# Substitutions in a nanobody designed against Staphylococcus VraC

The target was Staphylococcus protein VraC, or possibly one domain of it: MERYLKDGHEVREVIFNDKEVDIYNQLFGDELTNTVPPLMCAKLWPEFTLFQEFTENEILLKETEVTQIQPLSVNEYYLAHMYIVGCKKVRQYMKYIVKLEINKNKYKCISITQTFLECI

The starting binder was a 120-residue nanobody: EVQLVESGGGVVQPGGSLRLSCAASGFTGSFNVMYWYRQAAGIERELIASIGLGGNAYYVDSVKGRFTISRDNSENTMYLQMNSLRAEDTGLYYCAAAVWDLFGVLKKYWGQGTLVTVSS

Predicted complex (target, then binder):
């Protein structure tokens, strides 16, 4: 946690294309749509450099909380904010709580909070 | 068995260009993110570029504007076009890729590296 990490925050511009969303929806038998499934946004974590610095070892997803305020449209640009909410050693694991907020301009669209365990 | 194999490394003069390729085998899905890392002698491996499934690309400042990352999802292949090469670009270039499995575990795979030497 060295480079951009004294705040524990990284921002990236993201886009979800329709092919990517269509593949996701077909796996669950859903109709094709112009909106991005909220949980699909959690696939963004490995694109963040901040996330890569925590994942030298295998990580396990423990908990997820999702809040959708506005739907996301396919083929639209959004700002994705990653925040490290907490980081704590628990026995032989590092436990971290990370938050992803997907914004359009200044409006929050989706918030996802996930708890990961990294074996150390 | 998933394998990543880099190619396209070689010796080039300052100001020259090289195109690196990374081909995946033993994997039938699509990686969530693919990465290029660089390791210079005596230095830790550093991320220099990444590209997500939707085409969202990231570059570190030292290569931005000179290097272009791209991927072909249908063939699970990634490329790095390196232009205006400098002596400090010399190093071992690694391909890496990450994918979420069905159980929510992030799997990360590494190639063996391809050597790039920029010298006059």
């Amino acid at each position: 946690m060295e480079r951009y990490l004294k705040d524990g925050h990284e921002v990236r511009e993201v886009i979800f294309n329709d092919k990517e969303v269509d593949i996701y929806n077909q796996l669950f038998g859903d109709e094709l749509t112009n909106t991005v499934p909220p949980l699909m946004c959690a696939k963004l974590w490995p694109e963040f450099t901040l996330f890569q610095e925590f994942t030298e070892n295998e990580i396990l997803l423990k908990e997820t909380e999702v809040t959708q305020i506005q739907p996301l449209s396919v083929n639209e640009y959004y700002l994705a904010h990653m925040y490290i909410v907490g980081c704590k050693k628990v026995r032989q694991y590092m436990k971290y709580i990370v938050k992803l907020e997907i914004n359009k301009n200044k409006y929050k669209c989706i918030s996802i909070t996930q708890t990961f365990l990294e074996c150390i | 068995e998933v394998q990543l194999v880099e190619s396209g490394g070689g010796v080039v003069q300052p100001g020259g260009s090289l195109r690196l390729s990374c081909a995946a085998s033993g994997f039938t899905g699509s990686f969530n993110v693919m990465y290029w890392y660089r390791q210079a002698a005596g230095i830790e491996r550093e991320l220099i570029a990444s590209i997500g499934l939707g085409g969202n690309a990231y570059y570190v400042d030292s290569v931005k504007g000179r290097f272009t990352i791209s991927r072909d999802n249908s063939e699970n292949t990634m490329y790095l076009q390196m232009n205006s090469l400098r002596a400090e670009d010399t190093g071992l270039y690694y391909c890496a890729a990450a994918v979420w499995d069905l159980f929510g575990v992030l799997k990360k795979y590494w190639g063996q590296g391809t050597l790039v030497t920029v010298s006059s």

The modelled site on VraC comprised strand and loop residues from Arg12 to Asn17, helical residues at Glu20 and between Met40 and Gln52, the stretch from Glu58 to Leu61, and Phe116. All structures and outcomes were computed, and none was checked by experiment.

Each variant was made from and compared with the baseline, the best design up to that point. The first baseline was the starting nanobody, which could not be placed confidently on VraC. Numbering is sequential along each chain and follows no antibody scheme.

## Tyrosine 35 to phenylalanine

This substitution removed the hydroxyl from binder Tyr35, a CDR1 residue with no established contacts. It gave a predicted loss and was not kept. The hydroxyl may have been useful, but the variant's pose was too uncertain to show how.

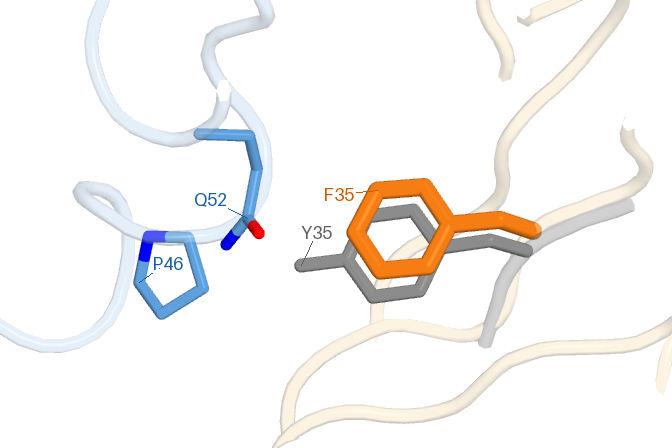
Binder tyrosine 35 (gray) to phenylalanine (orange), with target Pro46 and Gln52 in blue. These views use one predicted model apiece and draw its polar contacts as dashes; the text goes by what most predictions agree on, which may be fewer bonds.

## Valine 33 to threonine

Binder Val33 in CDR1, whose partners were unknown, became threonine. The result was a predicted loss, and valine stayed. No reliable pose emerged, although the similar shapes of the two residues suggested that added polarity was the cost.

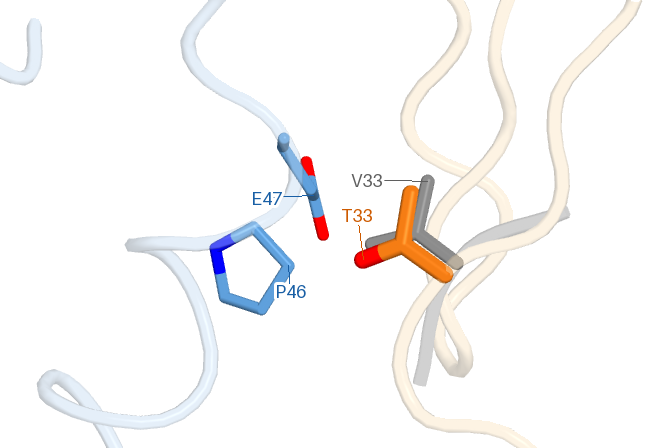
Valine 33 to threonine, shown with target Pro46 and Glu47.

## Tyrosine 58 to glutamate

In CDR2, glutamate replaced binder Tyr58, which had no defined contacts. A predicted loss left the baseline unchanged. With the complex unresolved, either the missing ring or the new negative charge could have been responsible.

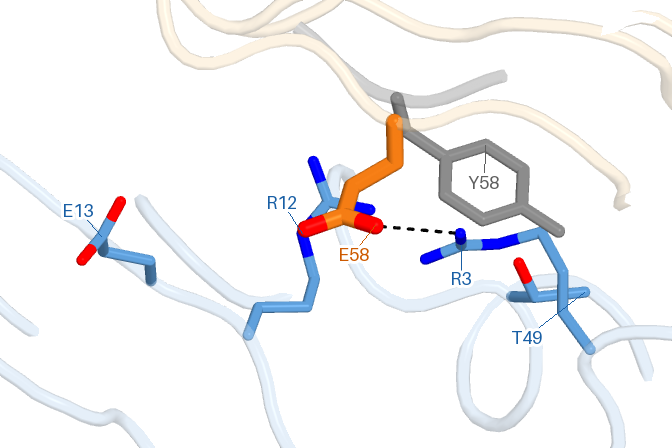
Tyrosine 58 to glutamate, with target Arg3, Arg12, Glu13 and Thr49.

## Glycine 54 to arginine

Binder Gly54, a CDR2 residue without known partners, became arginine. This brought a predicted loss and was dropped. The long, positively charged side chain may have been hard to accommodate, but no dependable contacts were available to support that idea.

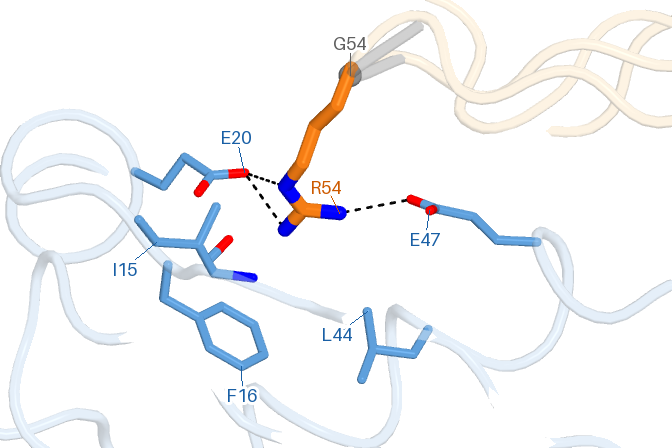
Glycine 54 to arginine, with the old binder laid onto the new pose and target Ile15, Phe16, Glu20, Leu44 and Glu47 drawn.

## Lysine 107 to tyrosine

Tyrosine took the place of binder Lys107 in CDR3, where contacts were undetermined. Lysine was retained after a predicted loss. Removing a positive charge might be costly against a site bearing several glutamates, though the variant's placement remained doubtful.

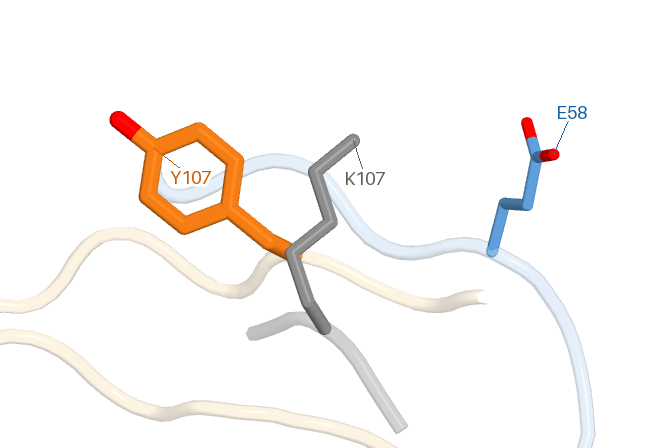
Lysine 107 to tyrosine, shown with target Glu58.

## Asparagine 56 to valine and leucine 106 to valine

Binder Asn56 in CDR2 and Leu106 in CDR3, neither with assigned contacts, both became valine. The pair produced a predicted loss and was set aside. One substitution removed an amide and the other shortened a nonpolar side chain, but their effects could not be separated, and the pose was unreliable.

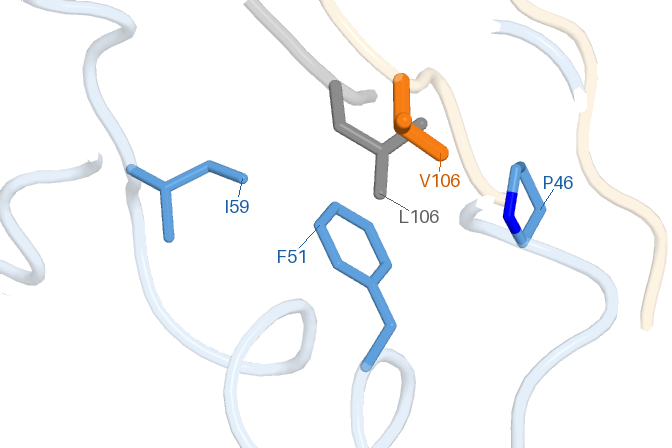
Leucine 106 to valine, with target Pro46, Phe51 and Ile59.

## Glycine 52 to lysine

Lysine was introduced at binder Gly52 in CDR2, which had no identified partner. A predicted loss followed, so glycine remained. The position may need a small residue or a flexible backbone, although the uncertain structure could confirm neither.

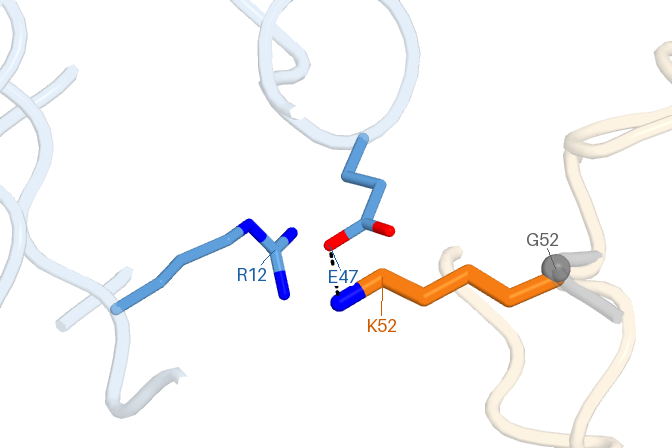
Glycine 52 to lysine, with the old binder overlaid on the new pose and target Arg12 and Glu47 drawn.

## Valine 33 to phenylalanine and tyrosine 58 to aspartate

This variant put phenylalanine at binder Val33 and aspartate at Tyr58, both without defined contacts. It showed a predicted loss, and neither substitution was adopted. No trustworthy pose was obtained. The result echoed the earlier acidic substitution at position 58, but extra bulk at 33 may also have contributed.

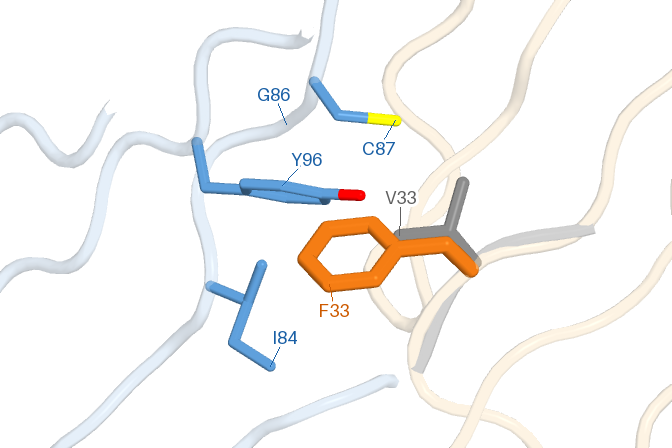
Valine 33 to phenylalanine, with the old binder laid onto the new pose and target Ile84, Gly86, Cys87 and Tyr96 drawn.

## Valine 33 to isoleucine

Binder Val33, its partners still unknown, was lengthened by one carbon to isoleucine. The outcome was a predicted loss, and the baseline held. Contacts could not be assigned, but together with the threonine result this suggested a position sensitive to both size and polarity.

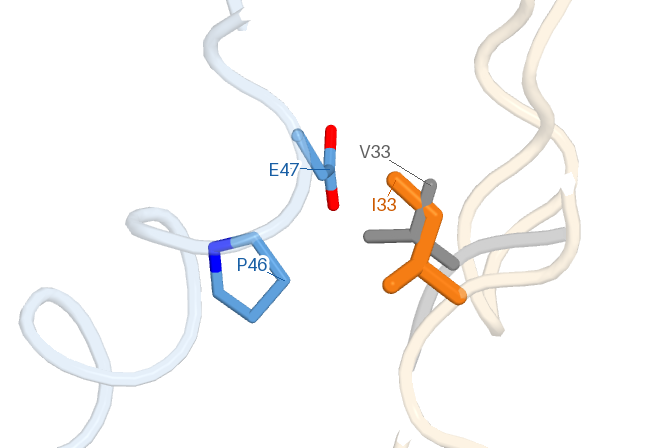
Valine 33 to isoleucine, with target Pro46 and Glu47.

## Alanine 98 to valine

Near the start of CDR3, valine replaced binder Ala98, for which no contact was established. Alanine stayed, as the variant registered a predicted loss. A branched side chain might crowd the base of the loop, though the modelled complex was too uncertain to tell.

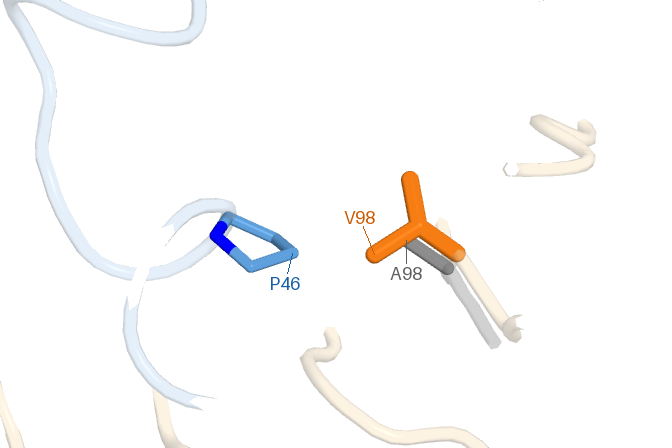
Alanine 98 to valine, shown with target Pro46.

## Tyrosine 58 to glutamine

Binder Tyr58, still without assigned partners, became glutamine. This led to a predicted loss and was discarded. The pose stayed ambiguous, but since neutral glutamine and acidic glutamate both fell short, removal of the aromatic side chain was a likelier common cause than charge.

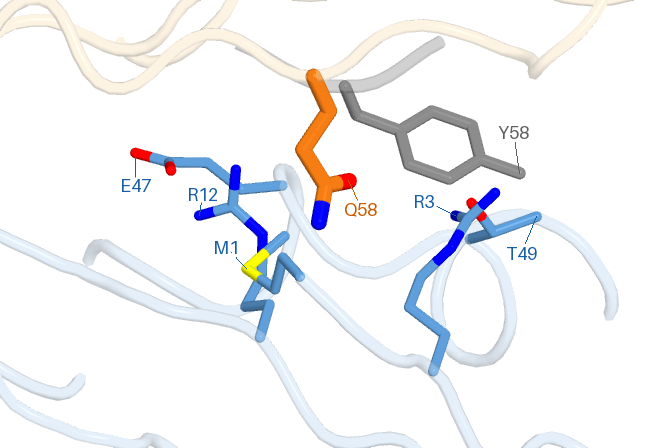
Tyrosine 58 to glutamine, with target Met1, Arg3, Arg12, Glu47 and Thr49.

## Tyrosine 35 to glutamine

Glutamine replaced binder Tyr35, whose contacts remained undefined. A predicted loss kept the starting design as the baseline. This variant could not be placed reliably either. Neither a bare ring nor a polar amide stood in for tyrosine, suggesting that ring and hydroxyl mattered together.

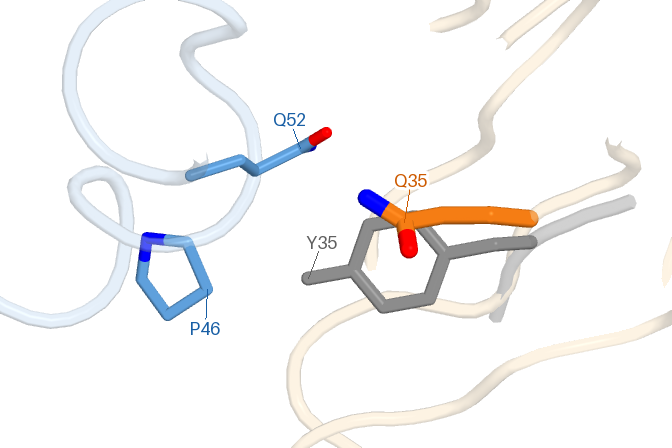
Tyrosine 35 to glutamine, shown with target Pro46 and Gln52.

## Glycine 54 to asparagine

Binder Gly54, still without known partners, became asparagine. The substitution produced a large predicted gain, and this variant became the baseline.

The nanobody now adopted a confident pose. Its Asn54 lay against target Phe16 and Glu20, with its backbone hydrogen-bonded to target Asn17 and its side chain to the backbone of that same residue. A short, neutral amide can pair with exposed backbone groups in a loop, which probably explained the gain. Glycine had no side chain to offer, and arginine presumably had an unsuitable length and geometry.

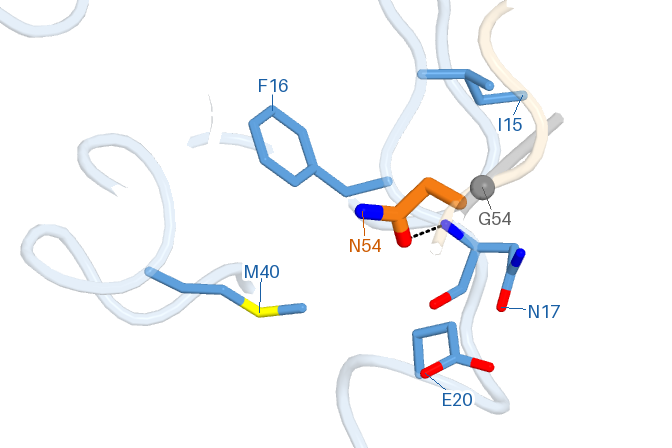
Glycine 54 to asparagine, with target Ile15, Phe16, Asn17, Glu20 and Met40.

## Leucine 53 to isoleucine

Binder Leu53 in CDR2, which rested against target Glu20, was changed to its isomer isoleucine. A predicted gain resulted, and Ile53 was carried forward with Asn54.

Ile53 also touched target Glu20, so its own contacts did not explain the difference. Elsewhere, binder Asn54 picked up a contact with target Ile15, and binder Trp100 with target Lys43. Isoleucine branches closer to the backbone than leucine and may have adjusted how the loop, and with it the nanobody, sat on VraC.

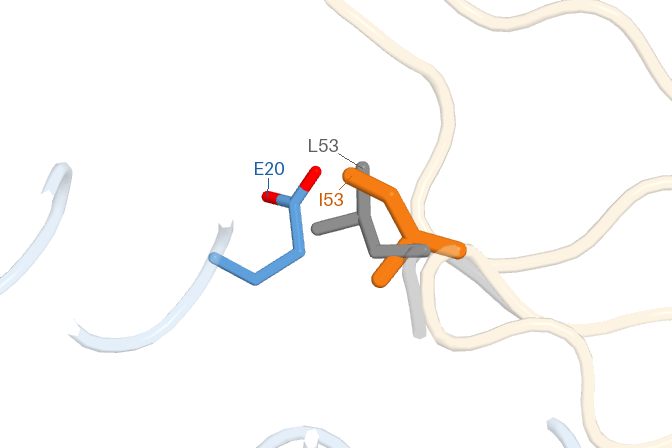
Leucine 53 to isoleucine, shown with target Glu20.

## Asparagine 32 to aspartate and alanine 57 to threonine

Binder Asn32 in CDR1, which only grazed target Lys43 and Glu47, became aspartate, while Ala57 in CDR2, which had no consistent target contact, became threonine. Together they yielded a predicted gain, and both entered the baseline.

Asp32 formed a salt bridge with target Lys43, and the backbone of Thr57 hydrogen-bonded to target Arg12. The contacts that binder Asn54 and Trp100 had acquired in the preceding variant disappeared. Pairing a carboxylate with the lysine plausibly helped, and threonine may have favored a backbone shape suited to the new bond. Neither substitution was tested alone, so neither could be given the credit.

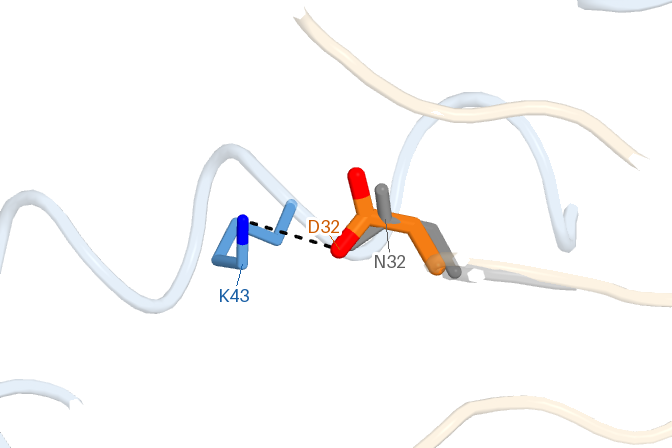
Asparagine 32 to aspartate, shown with target Lys43.

## Valine 33 to leucine and asparagine 54 to histidine

Leucine replaced binder Val33, which sat against target Pro46 and Glu47. Histidine replaced binder Asn54, which touched target Phe16 and Glu20 and hydrogen-bonded with Asn17. The predicted loss was large, and the baseline was retained.

The nanobody could no longer be positioned with confidence. Histidine's ring may have failed to reproduce the amide's hydrogen bonding, and leucine may have been too large for position 33, in line with the isoleucine result there. Either or both could have caused the loss.

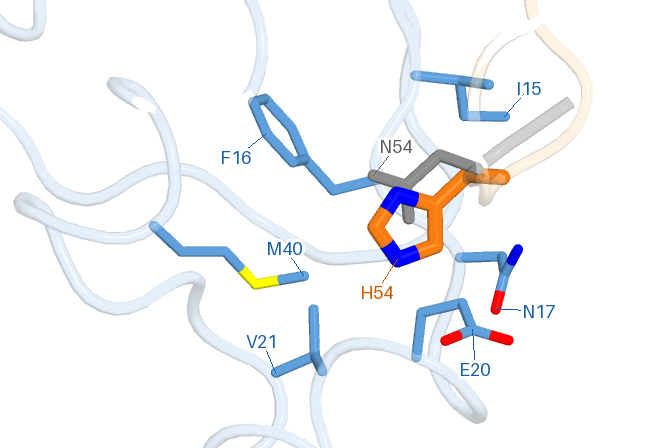
Asparagine 54 to histidine, with the variant laid onto the earlier design's pose and target Ile15, Phe16, Asn17, Glu20, Val21 and Met40 drawn.

## The best design

The best design combined asparagine 32 to aspartate, leucine 53 to isoleucine, glycine 54 to asparagine and alanine 57 to threonine. It had a confidently modelled interface and showed a large predicted gain over the start.

Its sequence was: EVQLVESGGGVVQPGGSLRLSCAASGFTGSFDVMYWYRQAAGIERELIASIGINGNTYYVDSVKGRFTISRDNSENTMYLQMNSLRAEDTGLYYCAAAVWDLFGVLKKYWGQGTLVTVSS

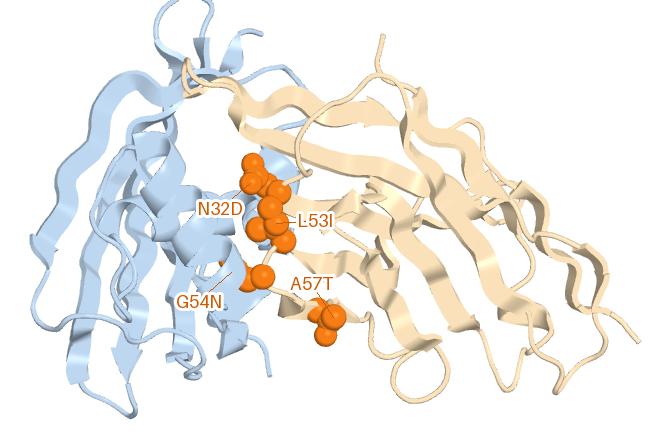
The final complex, with VraC in pale blue, the nanobody in pale orange and the side chains that differ from the start as orange spheres.

## What the predictions favored against VraC

The clearest preference was for asparagine at binder position 54, where a short amide met the target loop around Asn17. Nearby, binder Ile53 was favored over leucine beside target Glu20, to which framework Asn73 hydrogen-bonded. Binder Asn56 touched target Val14 and bonded to the backbone of Ile15. Binder Asp32, opposite target Lys43, and Thr57, beside target Arg12, were favored as a pair.

Along the target's helical surface, the predictions favored a small nonpolar valine at binder position 33 and tyrosines at 35 and 58. Tyr35 hydrogen-bonded to the backbone of target Pro46 and lay against Gln52, consistent with a need for both hydroxyl and ring. Framework Tyr37 bonded to the same glutamine, and Tyr58 rested on target Thr49.

CDR3 covered a hydrophobic patch. Binder Trp100, never varied, contacted target Trp45, Pro46, Phe51, Ile59 and Phe116, while binder Leu106 shared the proline and isoleucine. Binder Gly104 paired backbone to backbone with target Leu61, and target Glu58 met binder Val105 and formed a salt bridge with binder Lys107.

The predictions disfavored polarity or added bulk at binder position 33, replacement of Tyr35 or Tyr58, lysine at 52, arginine at 54, valine at 98 and tyrosine at 107. Those comparisons involved uncertain poses, so their structural explanations remained tentative. Histidine 54 with leucine 33, and valines at both 56 and 106, were disfavored as combinations.